The binder covered a largely helical surface of the replicative helicase loader/inhibitor from Acetobacterium, where small and hydrophobic side chains lay between lysines and glutamines. All structures and binding outcomes described here were predicted from models of the complex, and none was measured.

Target sequence: MTKVETTKLLGIIGAMYQSYQVTDEKINIWHLLIKDISFPHAQQALVECLKTSKFPPVAAEIIERAGVIRLIESRMEGSLLDCTGNSIAIKEDERSIYKD

Starting minibinder, 94 residues: SEEEEEVEELLEAAIAGLSKKARKKRRKAIKKFRKRAKKIIKKVKSKKLKKMLKRAARNLLKIIAKLKGQDFSFVKDNLELLLLVLRSKLKDAN

Co-folded model of the target and the binder:
């Protein structure tokens, strides 16, 4: 995701929680941490966190939940393709913890 | 209204260092944001939800005023997302 999209996520958190500081430095740090996450997955992760938590989410919570959402979405797409009789688009389960 | 004055001071300070062209563009974007916020808030029937949306819109303007290098175009979408989240919290917070 882009830095503008990261700013959008932080803007939502800052609007929801009084006294939450959103600075250019925080945006840069968050973008570095979540740049490899797709914006739709991060946005859904944020919404889910905001529904269930009284506290502003930290970047790690967004990363973890967005990863779960991505995996669930991939399995649902494969299941949907199964139901339609098309070939299954199965991806290898990547356990790689290295990010470049 | 003290909060509204604070927001106006932050917004004016944020544009003070910009060129004339950039300042005009930013003022136009802020005006457009406020217009859309007013429309969304007007459609809300719940008094409690309306109050929460007004506060969230003010907080978002304060954040945007402090972010010097950002394009404001994404801000319209944030109000609709905020409405969705706040409606969900009101149902659960009961």
């Amino acid at each position: 995701m882009t830095k503008v999209e990261t700013t959008k996520l932080l803007g939502i958190i800052g609007a929801m929680y009084q006294s939450y500081q959103v600075t250019d430095e925080k945006i840069n740090i968050w973008h570095l941490l979540i740049k490899d996450i797709s914006f739709p997955h991060a946005q859904q992760a944020l919404v889910e966190c905001l529904k269930t938590s009284k506290f502003p989410p930290v970047a790690a919570e967004i990363i973890e939940r967005a990863g779960v959402i991505r995996l669930i979405e991939s399995r649902m797409e494969g299941s949907l393709l199964d139901c339609t009789g098309n070939s299954i688009a199965i991806k290898e389960d990547e356990r790689s913890i290295y990010k470049d | 209204s003290e909060e509204e004055e604070e927001v106006e001071e932050l917004l004016e300070a944020a544009i003070a260092g910009l060129s004339k062209k950039a300042r005009k563009k930013r003022r136009k974007a802020i005006k457009k944001f406020r217009k859309r916020a007013k429309k969304i808030i007007k459609k809300v029937k719940s008094k409690k939800l309306k109050k929460m949306l007004k506060r969230a819109a003010r907080n978002l303007l304060k954040i945007i005023a402090k972010l010097k290098g950002q394009d404001f175009s994404f801000v319209k979408d944030n109000l609709e997302l905020l409405l969705l989240v706040l409606r969900s919290k009101l149902k659960d917070a009961n």

Helix 3 of the binder lay across target G11, G14 and A15 and reached toward V22 and I27. Helix 4 ran from target T7 and K8, past I12 and M16, to V47, L50 and K51. Each step changed the best binder so far, called the baseline, and was compared with it.

Step 1 was L60F/K66N/K89Y. In helix 3, L60 rested on target G11 and K66 grazed target Q21, while K89 in helix 4 touched target M16 and hydrogen-bonded to the backbone of target L50. The variant was expected to bind more weakly than the baseline. It could not be placed reliably on the target, so crowding by the new rings and loss of the hydrogen bond were only possible causes.

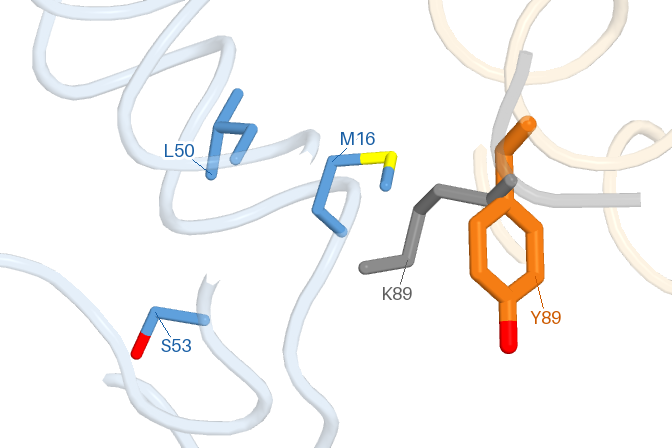
K89Y beside target M16, L50 and S53, with the old side chain gray, the new one orange and target residues blue. Only one of the repeated predictions is pictured each time, with dashes for its possible hydrogen bonds; the text counts only contacts that most of the models share.

Step 2, I63N/F74H/L86E, replaced residues that lay against target G14 and V22 (I63), T7 and K8 (F74), and M16 (L86). With these changes, predicted affinity slipped. No dependable binding geometry emerged. Each change put a polar group where a hydrophobic one had met the target, which probably made burial more costly.

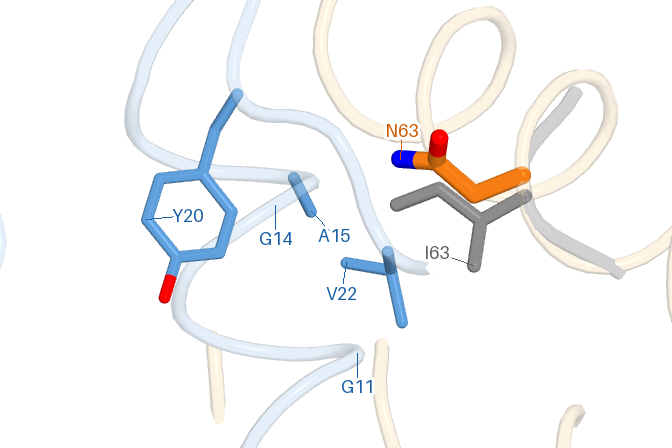
I63N with target G11, G14, A15, Y20 and V22.

In step 3, F74T/D77N/L86I altered helix 4, where F74 covered target T7 and K8, D77 formed a salt bridge with that lysine, and L86 met target M16. The modelled mutant bound less avidly than the baseline. Its position was uncertain, but removing both the ring and the negative charge around target K8 was a plausible cause.

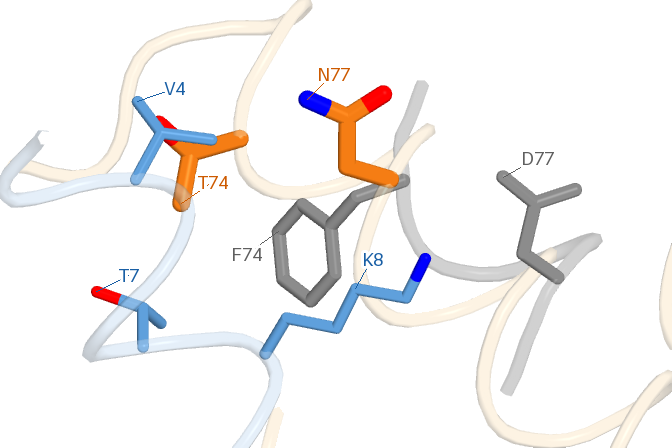
F74T and D77N near target V4, T7 and K8.

Step 4 introduced N59S/V85T/S88G. N59 in helix 3 hydrogen-bonded to the backbone of target A15; in helix 4, V85 sat among target M16, V47 and L50, and S88 touched target K51. Weaker binding than the baseline's was predicted, and the new contacts could not be assigned. Serine may have been too short for the backbone bond, or threonine too polar for the site that valine filled.

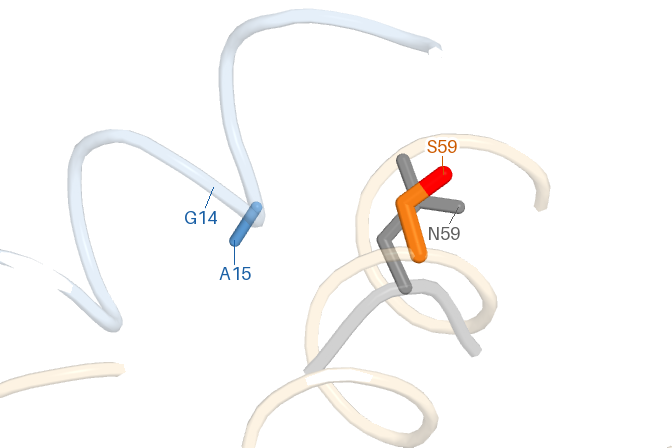
N59S next to target G14 and A15.

Step 5 was A56R/L81A, at a helix 3 alanine facing target A15 and a helix 4 leucine lying on target I12 and Q43. Computed affinity fell, and the model gave no trustworthy arrangement of the chains. Arginine might not have fitted the close approach between helices, while alanine would have covered less of target I12.

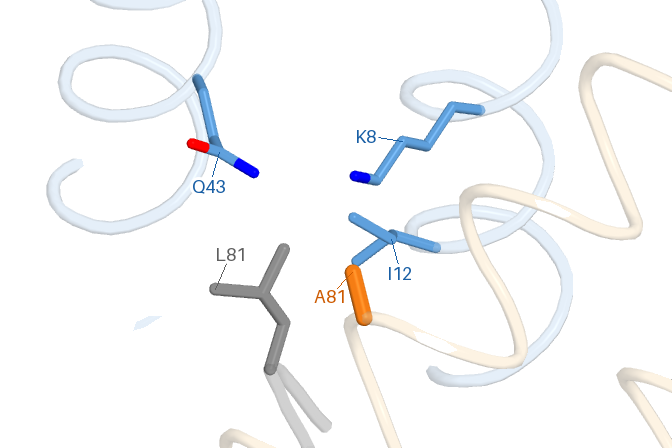
L81A with target K8, I12 and Q43.

Step 6 made L67N/K89V. L67 in helix 3 contacted target V22, T23, D24 and I27, and K89 reached target M16 and the L50 backbone. The mutant was predicted to bind less avidly than the baseline, which remained the starting design. Without a reliable complex, chemistry offered the only clues: asparagine is a poor partner for aliphatic side chains, and a valine side chain cannot donate a hydrogen bond.

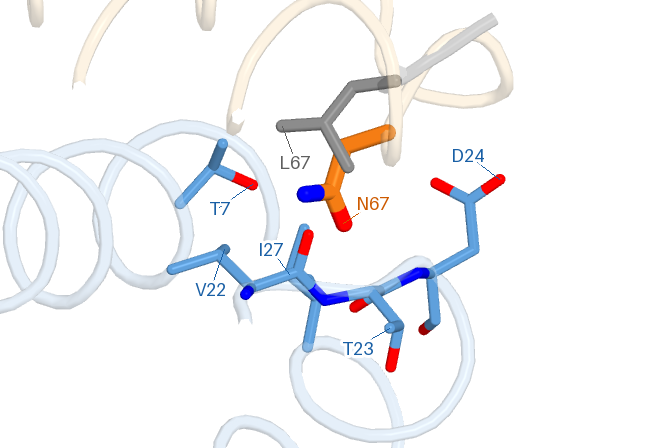
L67N among target T7, V22, T23, D24 and I27.

Step 7 combined K62R/L67F/N78M. K62 in helix 3 had no persistent contact, L67 lay on the patch around target V22 and I27, and N78 in helix 4 touched target K8 and I12. The variant was expected to bind far more tightly and became the baseline. F67 packed against target T7, V22 and I27, M78 spanned target K8, G11 and I12, and R62 still had no steady partner. Among accompanying shifts, binder L60 moved from target G11 to A15, binder A56 met target M16, and binder R55 met target Q18. Fuller hydrophobic coverage by F67 and M78 was the likely reason, though no change was tested alone.

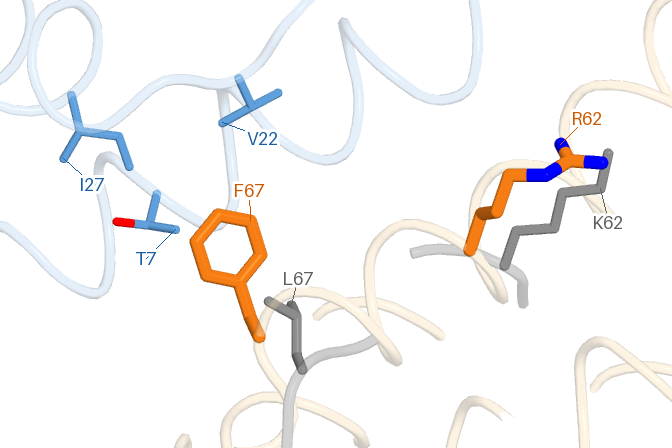
L67F and K62R, shown with target T7, V22 and I27.

Step 8 applied F67W/V85P/D92P to this baseline, in which F67 touched target T7, V22 and I27, V85 touched target M16 and L50, and D92 touched target K51. Predicted affinity dropped sharply, with no credible placement of the binder. Prolines probably disrupted helix 4, which left the effect of the larger ring at position 67 unknown.

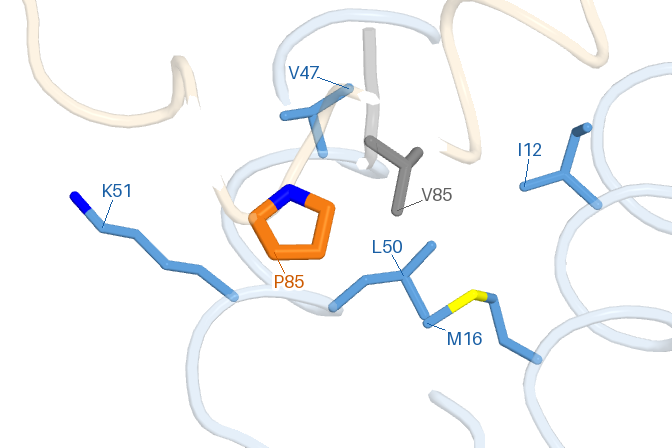
V85P with target I12, M16, V47, L50 and K51.

Step 9 was L53Y/F74K/D77N. L53 in helix 3 only brushed target M16, whereas F74 covered target V4, T7 and K8, and D77 paired with that lysine. In the prediction, the mutant bound far less avidly than the baseline. Its contacts were unresolved, but adding a positive charge beside target K8 while removing a negative one could have turned attraction into repulsion.

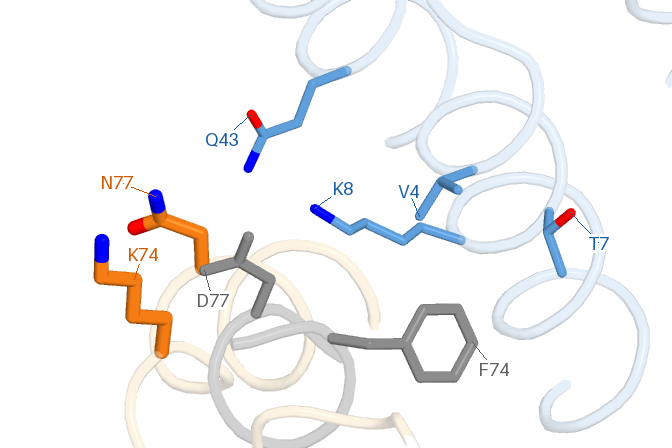
F74K and D77N near target V4, T7, K8 and Q43.

In step 10, L82E/D92K changed a helix 4 leucine seated on target I12 and M16 and the aspartate beside target K51. The variant was expected to bind much more weakly than the baseline. No well-defined complex was obtained. Glutamate would have brought a charge onto a hydrophobic patch, and the new lysine may have been repelled by target K51.

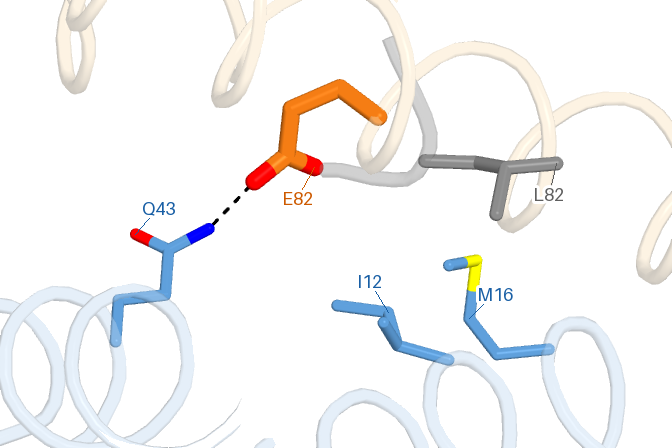
L82E with target I12, M16 and Q43.

Step 11 introduced L81T/S88W/K89Q. L81 lay on target I12 and Q43, S88 skimmed target V47 and K51, and K89 hydrogen-bonded to the backbone of target L50 and K51. Computed affinity declined. T81 kept the leucine's partners and hydrogen-bonded to target Q43, W88 covered target V47, E48 and K51, and Q89 held the target L50 backbone but lost K51. The added contacts apparently did not offset a smaller hydrophobic group at 81 or the loss of lysine at 89.

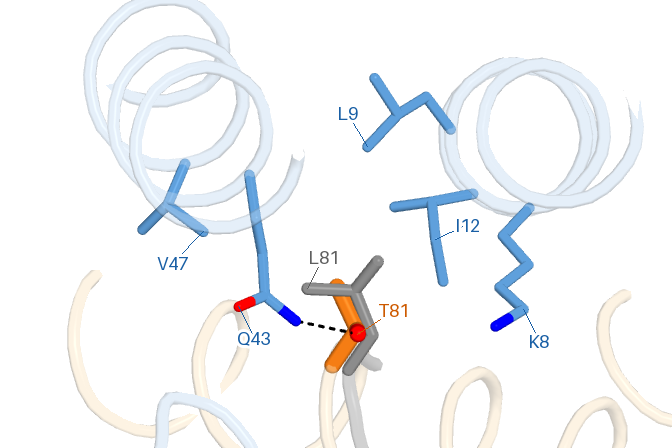
L81T among target K8, L9, I12, Q43 and V47.

Step 12 was M78E/L81Y, replacing the methionine over target K8, G11 and I12 and the leucine on target I12 and Q43. The modelled mutant bound far less avidly than the baseline and could not be positioned with confidence. A carboxylate and a bulky phenol may both have been poor substitutes for the aliphatic side chains around target I12.

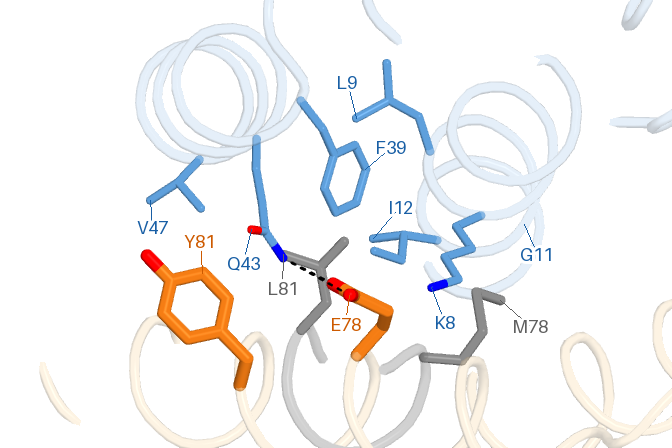
L81Y and M78E with target residues including K8, G11, I12 and Q43.

Step 13 made L82F/D92A, where L82 contacted target I12 and M16 and D92 contacted target K51. The variant was expected to bind more tightly, and both changes were carried forward. F82 retained the leucine's partners and also reached target A15. A92 still touched target K51, although binder K89 lost its bond to that residue's backbone. The ring plausibly filled the hydrophobic patch more completely, but alanine, which favors helices, may also have contributed.

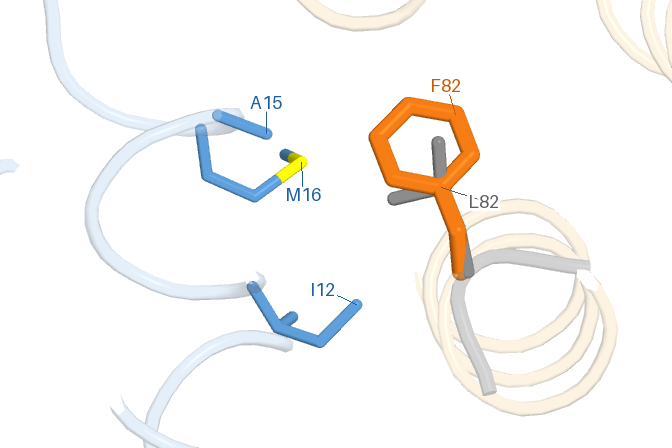
L82F against target I12, A15 and M16.

In step 14, L53M/S88D altered marginal contacts, those of L53 with target M16 and of S88 with target V47 and K51. Predicted affinity slipped below the baseline's. M53 had no steady partner, D88 lay against target V47 and K51, and binder L84 and K89 gained contact with target V47 and M16, respectively. These contacts did not readily explain the decline.

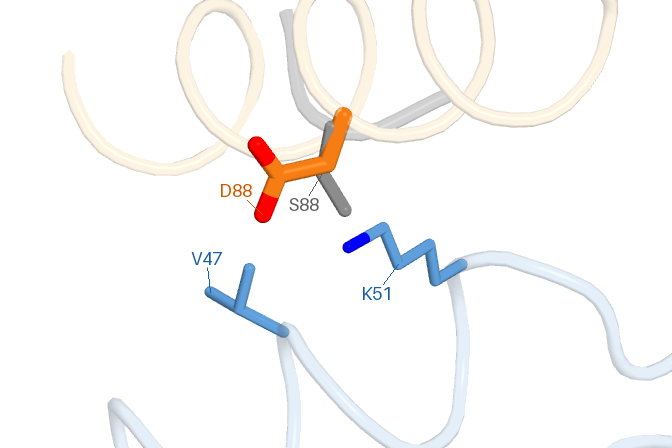
S88D beside target V47 and K51.

Step 15, G69K/F72L, changed a loop glycine and a helix 4 phenylalanine, neither in sustained contact with the target. The mutant was predicted to bind about as well as the baseline, which was retained. The new side chains also stayed clear of the target, probably accounting for the tolerance.

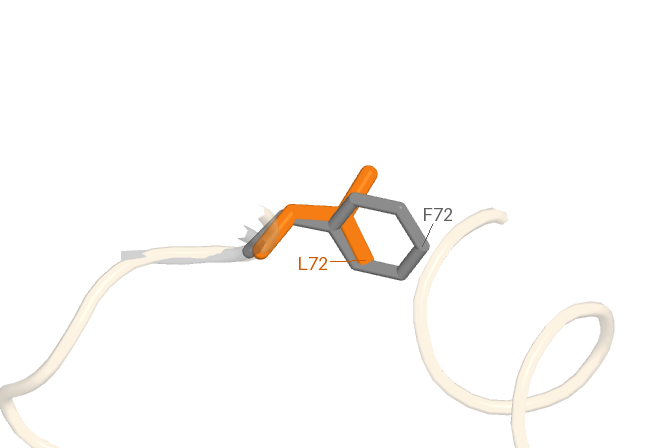
F72L, with no target residue near enough to be drawn.

Step 16 was K89F/A92D. K89 hydrogen-bonded to the backbone of target L50, and both binder residues touched target K51. Much weaker binding than the baseline's was expected. Yet F89 packed against target M16, L50 and K51, and that lysine gained a salt bridge with binder D92 and a hydrogen bond with binder S88. The lost backbone bond may have been worth more than these additions, although the return to aspartate at 92 could have shared responsibility.

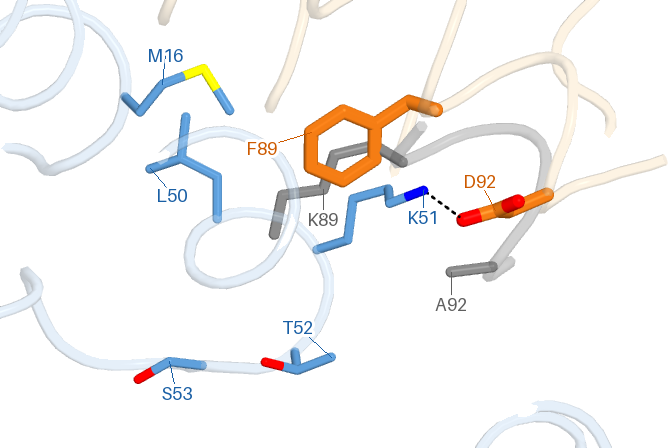
K89F and A92D with target M16, L50, K51, T52 and S53.

Step 17 combined E5A/L10E/L60F. Binder E5 and L10, in helix 1, made no lasting target contact, and L60 rested on target A15. Computed affinity fell steeply. F60 reached target I12 as well as A15, but binder K66 lost a hydrogen bond to the backbone of target V22, and binder F67 lost target V22 and I27. The larger residue may have levered the end of helix 3 away, and L10E might separately have disturbed the binder's fold.

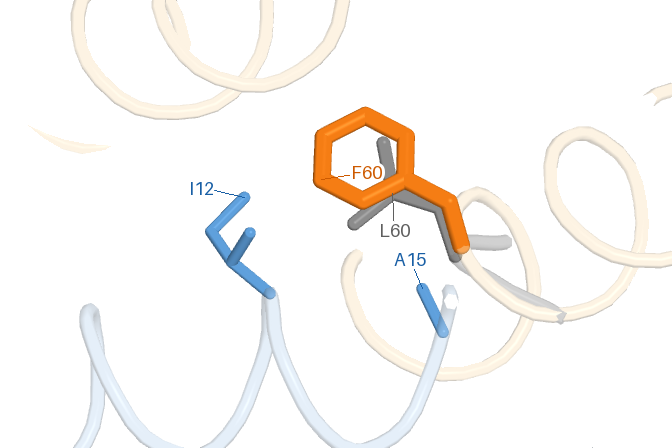
L60F next to target I12 and A15.

Step 18 made A56L/L60M in helix 3, where A56 touched target M16 and L60 touched target A15. The mutant was predicted to bind far less avidly than the baseline. L56 stayed on target M16 and M60 added target I12, while binder K66 and F67 again lost their hold around target V22 and I27. The recurrence suggested that longer or bulkier side chains here kept the rest of helix 3 from seating.

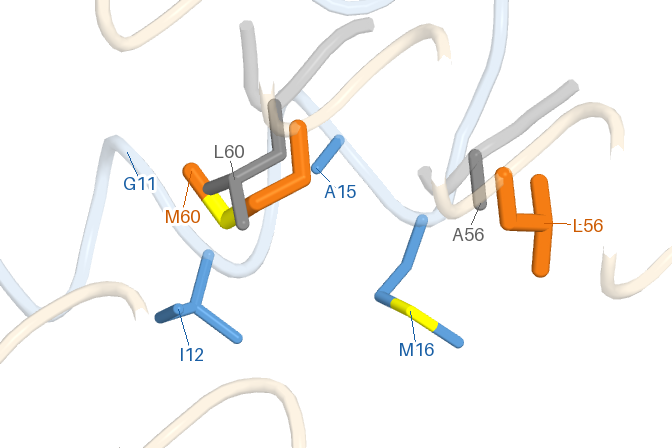
L60M and A56L with target G11, I12, A15 and M16.

Step 19 was R55Q/L84R. R55 in helix 3 lay against target Q18, and L84 in helix 4 lightly touched target V47. The variant was expected to bind more tightly and became the baseline. R84 hydrogen-bonded to target Q44 and packed along target V47, Q55 only grazed target Q18, and binder K89 regained target M16. Arginine probably suited this edge because its aliphatic stem could cover valine while its tip reached glutamine, though its effect was not separated from that of R55Q.

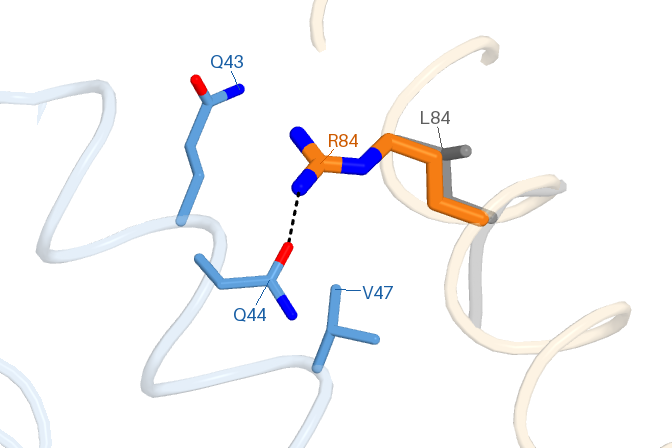
L84R near target Q43, Q44 and V47.

The best design overall came from step 19 and carried R55Q/K62R/L67F/N78M/L82F/L84R/D92A. It was predicted to bind far more tightly than the starting design, with a confidently modelled interface.

Final sequence: SEEEEEVEELLEAAIAGLSKKARKKRRKAIKKFRKRAKKIIKKVKSKKLKKMLKQAARNLLRIIAKFKGQDFSFVKDMLELFLRVLRSKLKAAN

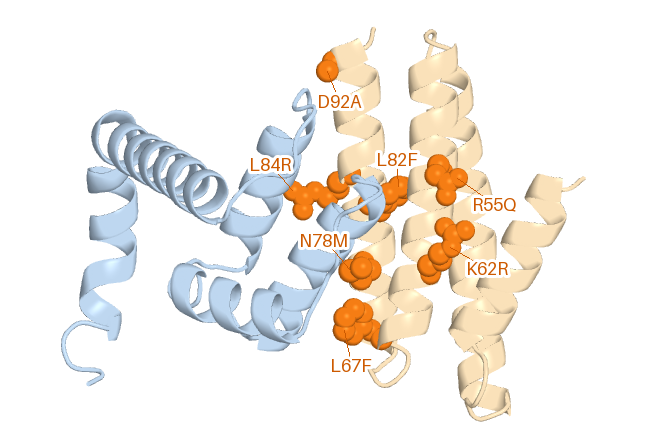
The whole final complex, with the target pale blue, the binder pale orange and side chains that differ from the start as orange spheres.

Taken together, the predictions favored a continuous hydrophobic cover over target G11, I12, A15 and M16, supplied by binder I63, M78, L81, F82 and V85. Aromatic rings extended it, with F67 on target T7, V22 and I27 and F74 on target V4, T7 and K8. Polar binder residues were favored where they had a definite partner: D77 opposite target K8, R84 reaching target Q44, and N59, K66 and K89 bonding to the target backbone at A15, V22 and L50, respectively. The best design also kept alanine at 56, leucine at 60 and serine at 88, and had alanine at 92.

Because changes always came in groups, these preferences for single positions remained inferences. The predictions disfavored variants that put charged or polar groups into the hydrophobic cover, added length or bulk at binder positions 56 and 60, placed proline in helix 4, or gave up binder D77 or K89. Extra contacts elsewhere did not compensate when the packing and backbone hydrogen bonds at the ends of the interface were lost.